An exposed isoleucine, just past an aspartate and a glutamine, marks one end of a largely hydrophobic helical patch on the target, a response regulator receiver domain-containing protein from Parapedobacter indicus.

The target's sequence is: MDICVMIVDDDQIFNLMTRLQLVNAGISTRPYTFTNGKEALSFITEHSRSHTPILLFLDINMPEISGWQVLDQLEEMTIHRKVYVVIATSSIDSADRRRAASYERVVGYFIKPLKYEQVLSLKRIAPLSELFIGH

The starting design, a 69-residue minibinder, is: DSKEEKLILMLMDRAVEIFYNFQQRSKENGDGGDDMREVKKKFIKKLEKLLKMMEKMQREEKKKKKRKQ

Predicted complex (target, then binder):
């Protein structure tokens, strides 16, 4: 099954490394990277006719609009494709983890930097495992 | 897919951790500056090169699988 992978973080090293990890894990051959949430939301809007599921890696602490605002705006949008969110954040505050759990689309929560083994493990956790049947 | 690719990724995970730790210590010591920016720039260039190689390899593997059908 094809998936659309998006990486949204204002840290260029994070974006490059996560992209490298995702390609090697076989999750995507062409992840999209965005350095701000506004561009990521625009991409989703412009490609709203696609039915390909989205796997969105989302940083919380970004300038201009936060990952929280991205999640809130996703709730307001009419989206015909499945969107799965994996949060990757530098925050160690347990309140942030609890808040993330309140969003139904959020299926994972990691402290940056991501490790390759964490990225590989995504293929085995529900509901993401459904996307990789036959991989 | 190969053992070599996995090893390279694990080494790169480690290198990124080391770079972030070094960057954090530089901020705490007030040392940030031209040297740190140059180290970061070189590190980014190496990551970009590796990414392009791996993306090309994955596309070529995908093409080979389609031809078998």
């Amino acid at each position: 099954m094809d998936i659309c992978v998006m990486i949204v973080d204002d840290d260029q090293i994070f974006n490059l490394m996560t992209r490298l990890q995702l390609v090697n894990a076989g999750i995507s051959t062409r992840p999209y990277t965005f350095t701000n949430g506004k561009e990521a939301l625009s991409f989703i809007t412009e490609h709203s006719r696609s039915h390909t599921p989205i796997l969105l890696f989302l940083d919380i602490n970004m300038p201009e609009i936060s990952g929280w605002q991205v999640l809130d705006q996703l709730e307001e949008m009419t989206i015909h494709r499945k969107v799965y969110v994996v949060i990757a954040t530098s925050s160690i505050d347990s309140a942030d983890r609890r808040r993330a759990a309140s969003y139904e689309r959020v299926v994972g929560y990691f402290i940056k930097p991501l490790k390759y083994e964490q990225v590989l493990s995504l293929k085995r956790i529900a509901p993401l495992s459904e996307l990789f049947i036959g991989h | 897919d190969s053992k070599e690719e996995k090893l390279i990724l694990m080494l790169m995970d480690r290198a990124v951790e080391i770079f972030y730790n070094f960057q954090q210590r530089s901020k705490e010591n007030g040392d940030g500056g031209d040297d740190m920016r140059e180290v970061k720039k070189k590190f980014i260039k190496k990551l970009e090169k590796l990414l392009k190689m791996m993306e090309k390899m994955q596309r070529e593997e995908k093409k080979k699988k389609k031809r078998k059908q």

Two binder helices cover that isoleucine, target I13, and the nearby L16, M17 and L20. All structures and effects on binding here come from computer prediction, not experiment. Each mutant is made from the template, meaning the best design so far.

What does F19L/Y20E/L47Y do, when binder F19 rests on target I13, Y20 hydrogen-bonds to target D11, and L47 touches target L16?

It is predicted to diminish binding, and no reliable pose emerges. The new glutamate may repel target D11, but any of the three changes could be responsible.

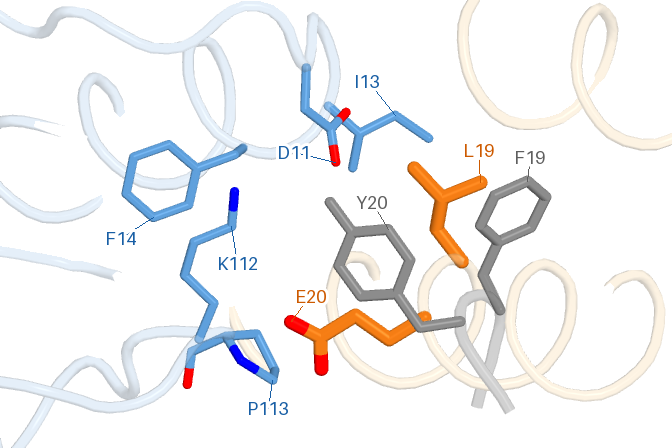
Y20E and F19L overlaid on the template's pose, with old side chains gray, new ones orange, and target residues including D11, I13 and P113 blue. Dashes in these pictures mark polar contacts in a single prediction; only those that persist from model to model count as bonds in the text.

Binder L47 and L50 lie against target L16 and L20, respectively. How does L47E/L50A fare?

The calculation disfavors it and cannot place the binder with confidence. Burying a charge against leucine is probably costly, and alanine offers less surface for packing.

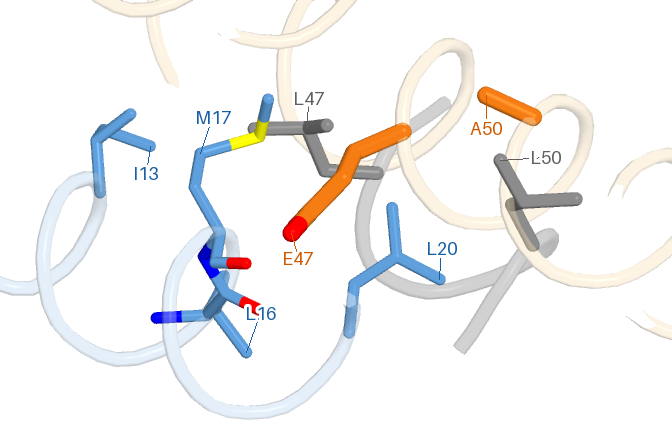
L47E and L50A beside target I13, L16, M17 and L20.

What about L9V/V16Y, where binder L9 touches target L20, Q21, N24 and Y116, and binder V16 meets target I13 and M17?

This mutant is predicted to boost binding and becomes the template. V9 keeps target N24 and Y116, while Y16 retains the valine's partners and adds target P113. The ring's longer reach may outweigh the loss of binder Y20's hydrogen bond to target D11, though neither change is tested alone.

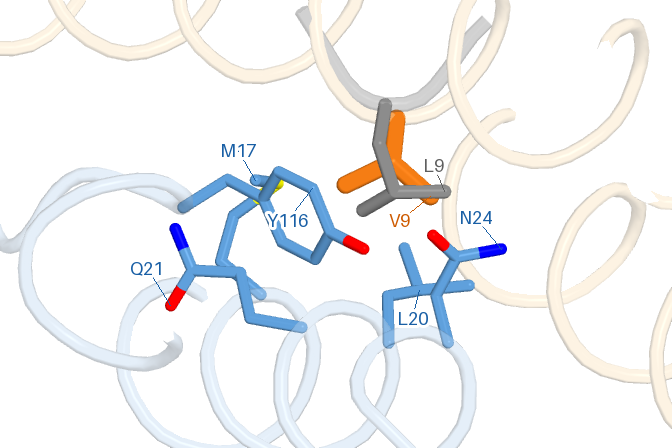
L9V among target L20, Q21, N24 and Y116.

Binder E5 grazes target N24, and binder M10 has no lasting partner on the target. What comes of E5V/M10Q?

Predicted binding is about the same, so the template stays. V5 still only brushes target N24 and Q10 makes no steady contact, which probably leaves little to gain or lose.

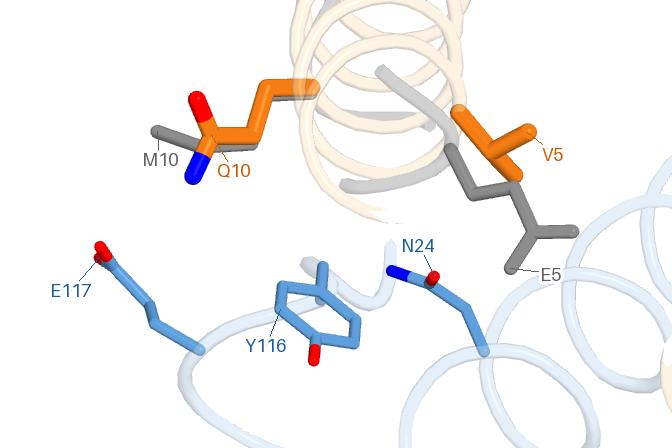
E5V and M10Q with target N24, Y116 and E117.

How does Y16F/Y20Q/L47W fare, given that Y16 touches target I13, M17 and P113, Y20 meets target K112 and P113, and L47 covers target I13 and L16?

It is strongly disfavored by the calculation, with no dependable pose. Tryptophan may crowd the target helix, but losing the hydroxyl at binder position 16 or the ring at 20 could also matter.

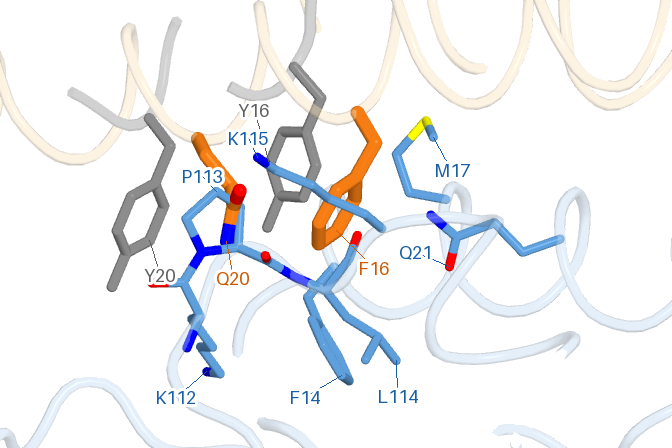
Y16F and Y20Q overlaid on the template's pose, near target M17, K112 and P113.

Binder K40 leans on target I13, while binder F22 makes no steady contact. What does F22Y/K40R do?

The calculation favors it, and both changes are kept. R40 stays on target I13 and adds a salt bridge to target D11. Since Y22 remains out of contact, the likelier cause is arginine, whose broad charged tip pairs well with a carboxylate.

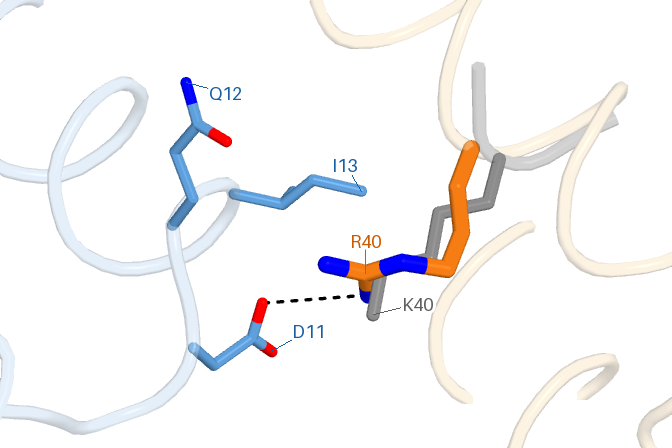
K40R beside target D11, Q12 and I13.

What follows from M12R/Y16V, with M12 lying on target M17 and L20, and Y16 on target I13, M17 and P113?

Binding is predicted to diminish sharply, and the pose becomes uncertain. Arginine brings charge to a greasy surface, while the return to valine presumably gives up the tyrosine's reach.

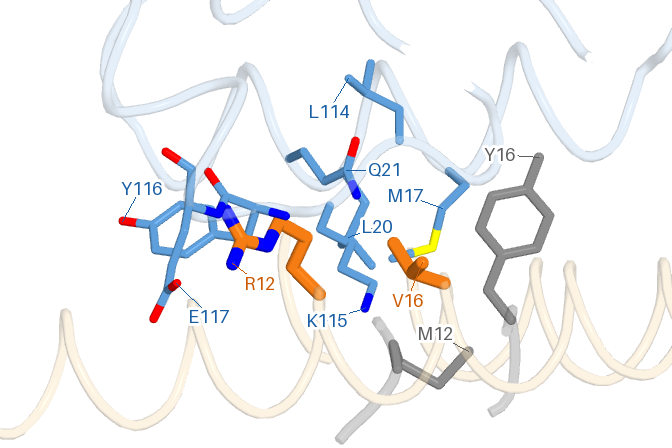
Y16V and M12R overlaid on the template's pose, near target M17, L20 and Q21.

Binder E5 has a backbone hydrogen bond with target N24, and binder Q58 bonds to the backbone of target V23. What is the effect of E5R/Q58V?

It is predicted to boost binding greatly, making this the new template. R5 hydrogen-bonds to both the backbone and side chain of target N24. V58 skims target V23 and T29, and binder E55 gains contact with target V23. Arginine's long reach and hydrogen-bond donors plausibly suit this polar edge, though V58 may contribute.

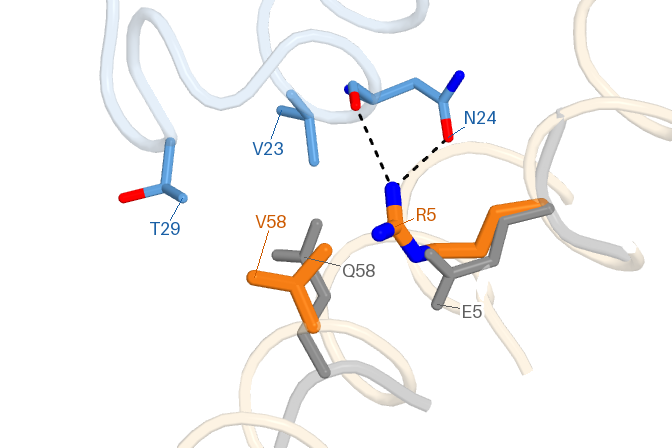
E5R and Q58V with target V23, N24 and T29.

What does R5I/E55G do, where R5 bonds to target N24, and E55 forms a salt bridge with target R19 and touches target V23?

The calculation heavily disfavors it. I5 scarcely reaches target N24, and G55 has no stable contact. Losing polar links on both binder helices is the likely cost, and glycine may also loosen its helix.

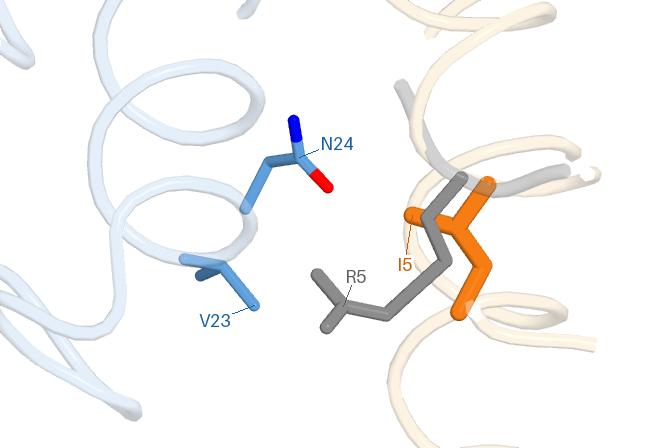
R5I beside target V23 and N24.

Binder M12 covers target M17 and L20, and binder I44 sits against target Q12, I13 and L16. How does M12F/I44L compare?

It is predicted to diminish binding. L44 keeps the same partners, but F12 holds only target M17. A rigid ring may follow this surface less well than flexible methionine does.

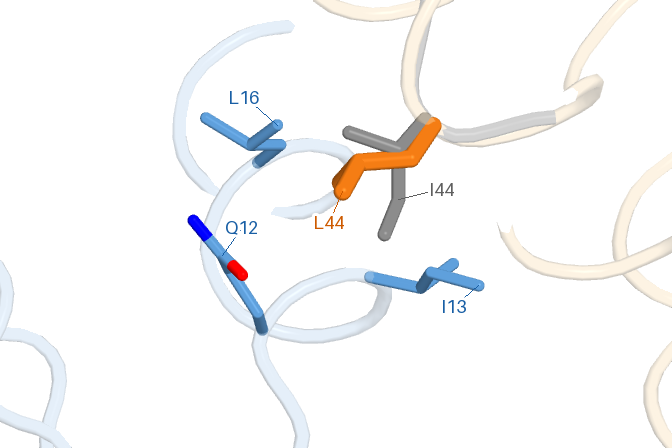
I44L against target Q12, I13 and L16.

And F43M/I44M, where both old residues touch target I13, and I44 also meets target Q12 and L16?

The calculation has no real preference, and the template stands. Both methionines keep those contacts, although the pose shifts and binder V9 loses its partners. Positions 43 and 44 seem to accept other hydrophobic shapes.

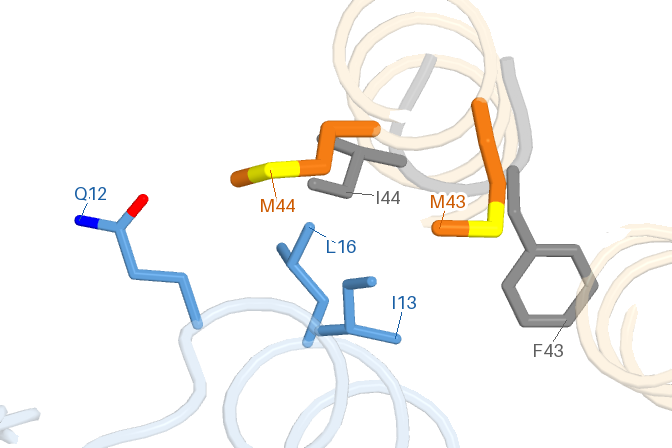
I44M and F43M with target Q12, I13 and L16.

What happens with I8L/M12T/F43L, given that I8 has no regular contact, M12 touches target M17 and L20, and F43 touches target I13?

Predicted binding hardly moves, so the changes are not kept. L8 and T12 make only glancing contacts, and L43 stays on target I13. Binder Y16 gains a hydrogen bond to target Q21, which may offset the thinner packing at position 12.

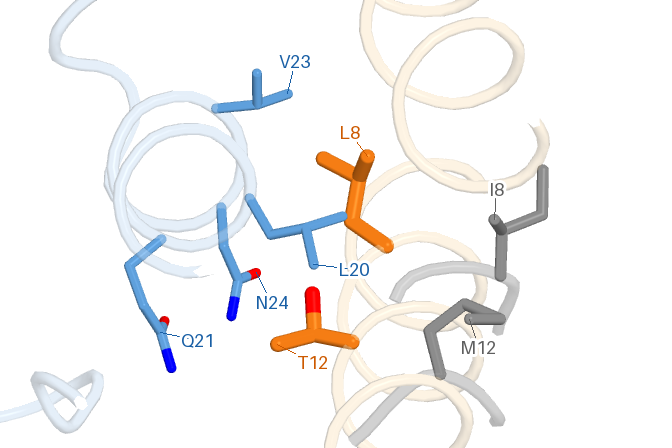
M12T and I8L near target L20, Q21, V23 and N24, with the template overlaid on the mutant's pose.

Binder R5 bonds to target N24, binder F19 and R40 touch target I13, and R40 also pairs with target D11. What does R5I/F19Y/R40E bring?

It is predicted to diminish binding severely, leaving no trustworthy pose. E40 would face the like charge of target D11, and an isoleucine side chain cannot replace R5's hydrogen bonds. The part played by Y19 is unclear.

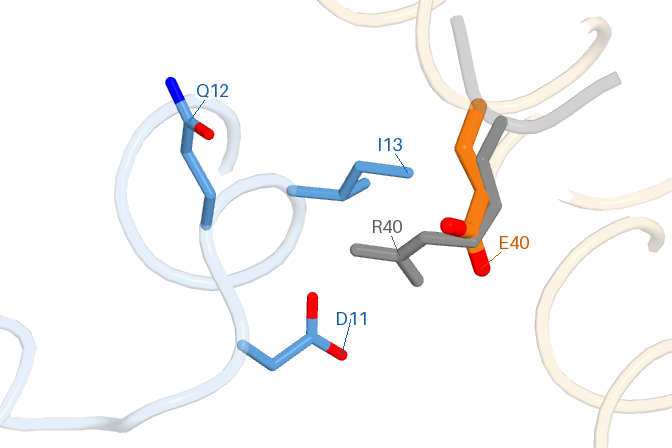
R40E beside target D11, Q12 and I13.

How about Y16M/R40N/V58L, when Y16 spans target I13, M17 and P113, R40 bridges to target D11, and V58 brushes target V23 and T29?

The calculation strongly disfavors this mutant and finds no convincing placement. Short, neutral asparagine cannot form the salt bridge, and methionine may be a poor substitute for the broad ring.

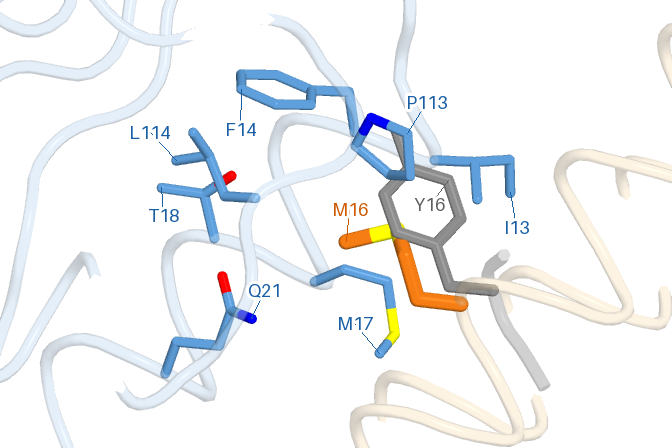
Y16M among target I13, F14, M17 and P113.

Binder K6 and E55 form salt bridges with target E117 and R19, respectively. Where does K6R/E55V lead?

Binding is predicted to diminish steeply, and the binder's position is unresolved. Because K6R preserves its charge, the likelier cause is removing the acidic partner of target R19, in line with the earlier mutant containing E55G.

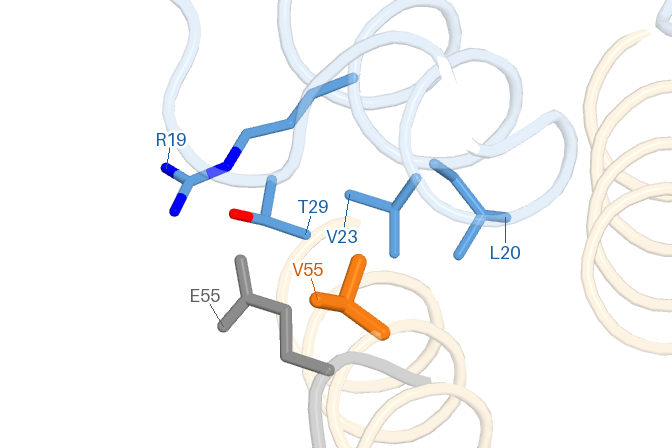
E55V overlaid on the template's pose, near target R19, L20 and V23.

What does L11K/L51I/K68N do, when L51 lies on target R19 and L20, and neither L11 nor K68 steadily touches the target?

It is favored by the calculation, and all three changes enter the template. I51 adds target L16 to the leucine's contacts, while binder V9 loses its own. Isoleucine's branching may fit better here, though K11 and N68, still out of contact, could act indirectly.

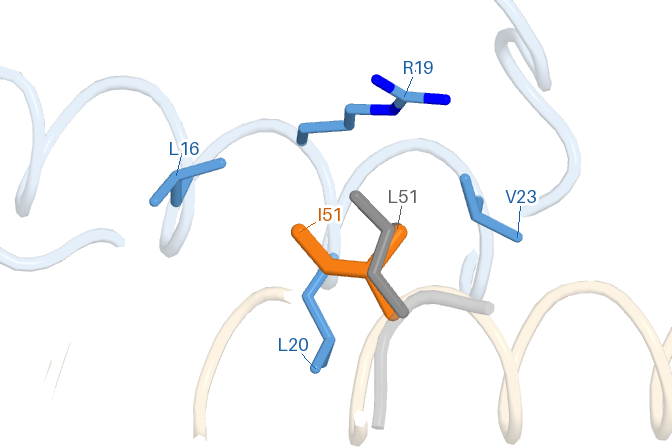
L51I against target L16, R19, L20 and V23.

Binder M12 now touches target M17, L20 and Q21, and binder I51 touches target L16, R19 and L20. How does M12Q/I51K fare?

It is predicted to diminish binding. Binder Q12 keeps target M17 and L20, but K51 loses both target leucines and puts its positive charge near target R19. Repulsion and lost hydrophobic packing are plausible causes.

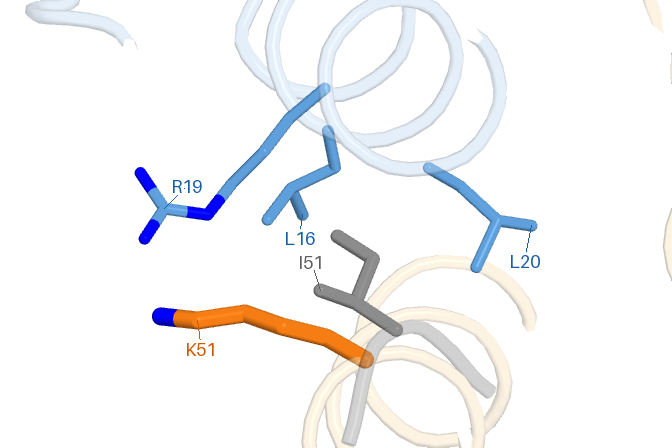
I51K beside target L16, R19 and L20.

What results from R40Q/I44Y, with R40 engaging target D11 and I13, and I44 resting on target Q12, I13 and L16?

The calculation disfavors it. Y44 keeps the same partners, whereas Q40 loses the salt bridge and only grazes target I13. That again suggests the charge pair matters, though tyrosine's bulk may share the blame.

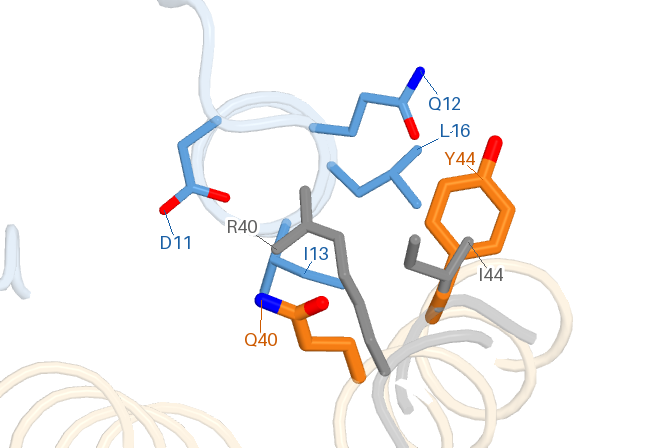
I44Y and R40Q with target D11, Q12, I13 and L16.

The best design overall carries E5R/L9V/L11K/V16Y/F22Y/K40R/L51I/Q58V/K68N. It is predicted to bind far better than the starting design, with a confidently modelled interface.

Its sequence is: DSKERKLIVMKMDRAYEIFYNYQQRSKENGDGGDDMREVRKKFIKKLEKLIKMMEKMVREEKKKKKRNQ

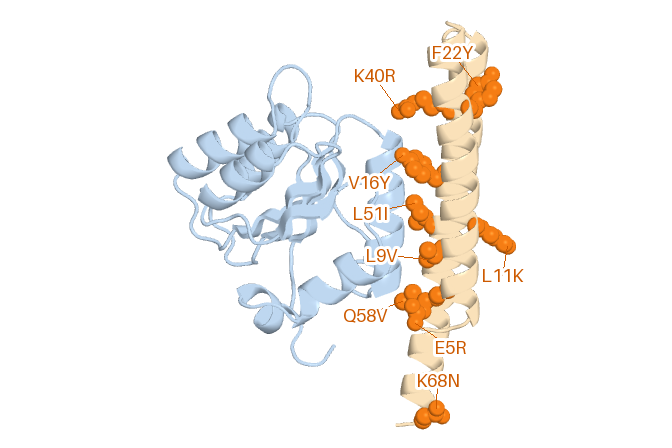
The final complex, with the target pale blue, the binder pale orange, and side chains that differ from the start as orange spheres.

What, then, does this target want from a binder?

The predictions favor a hydrophobic middle with polar anchors at both ends, although every mutant combines changes, so individual roles are inferred. Binder F19, F43, I44 and L47 surround target I13, with methionine apparently tolerated at 43 and 44. Binder M12, I51 and M54 cover target L20, and a tyrosine at binder position 16 reaches target F14, M17 and P113. Around the rim, the favored partners are arginine at 40 for target D11, arginine at 5 for target N24, and glutamate at 55 for target R19.

The calculation disfavors mutants that remove those anchors, replace binder Y16 or Y20, or put a charge at binder positions 12, 47 or 51. Charged side chains look best at the edge, each facing a complementary partner, with nonpolar ones over the central patch.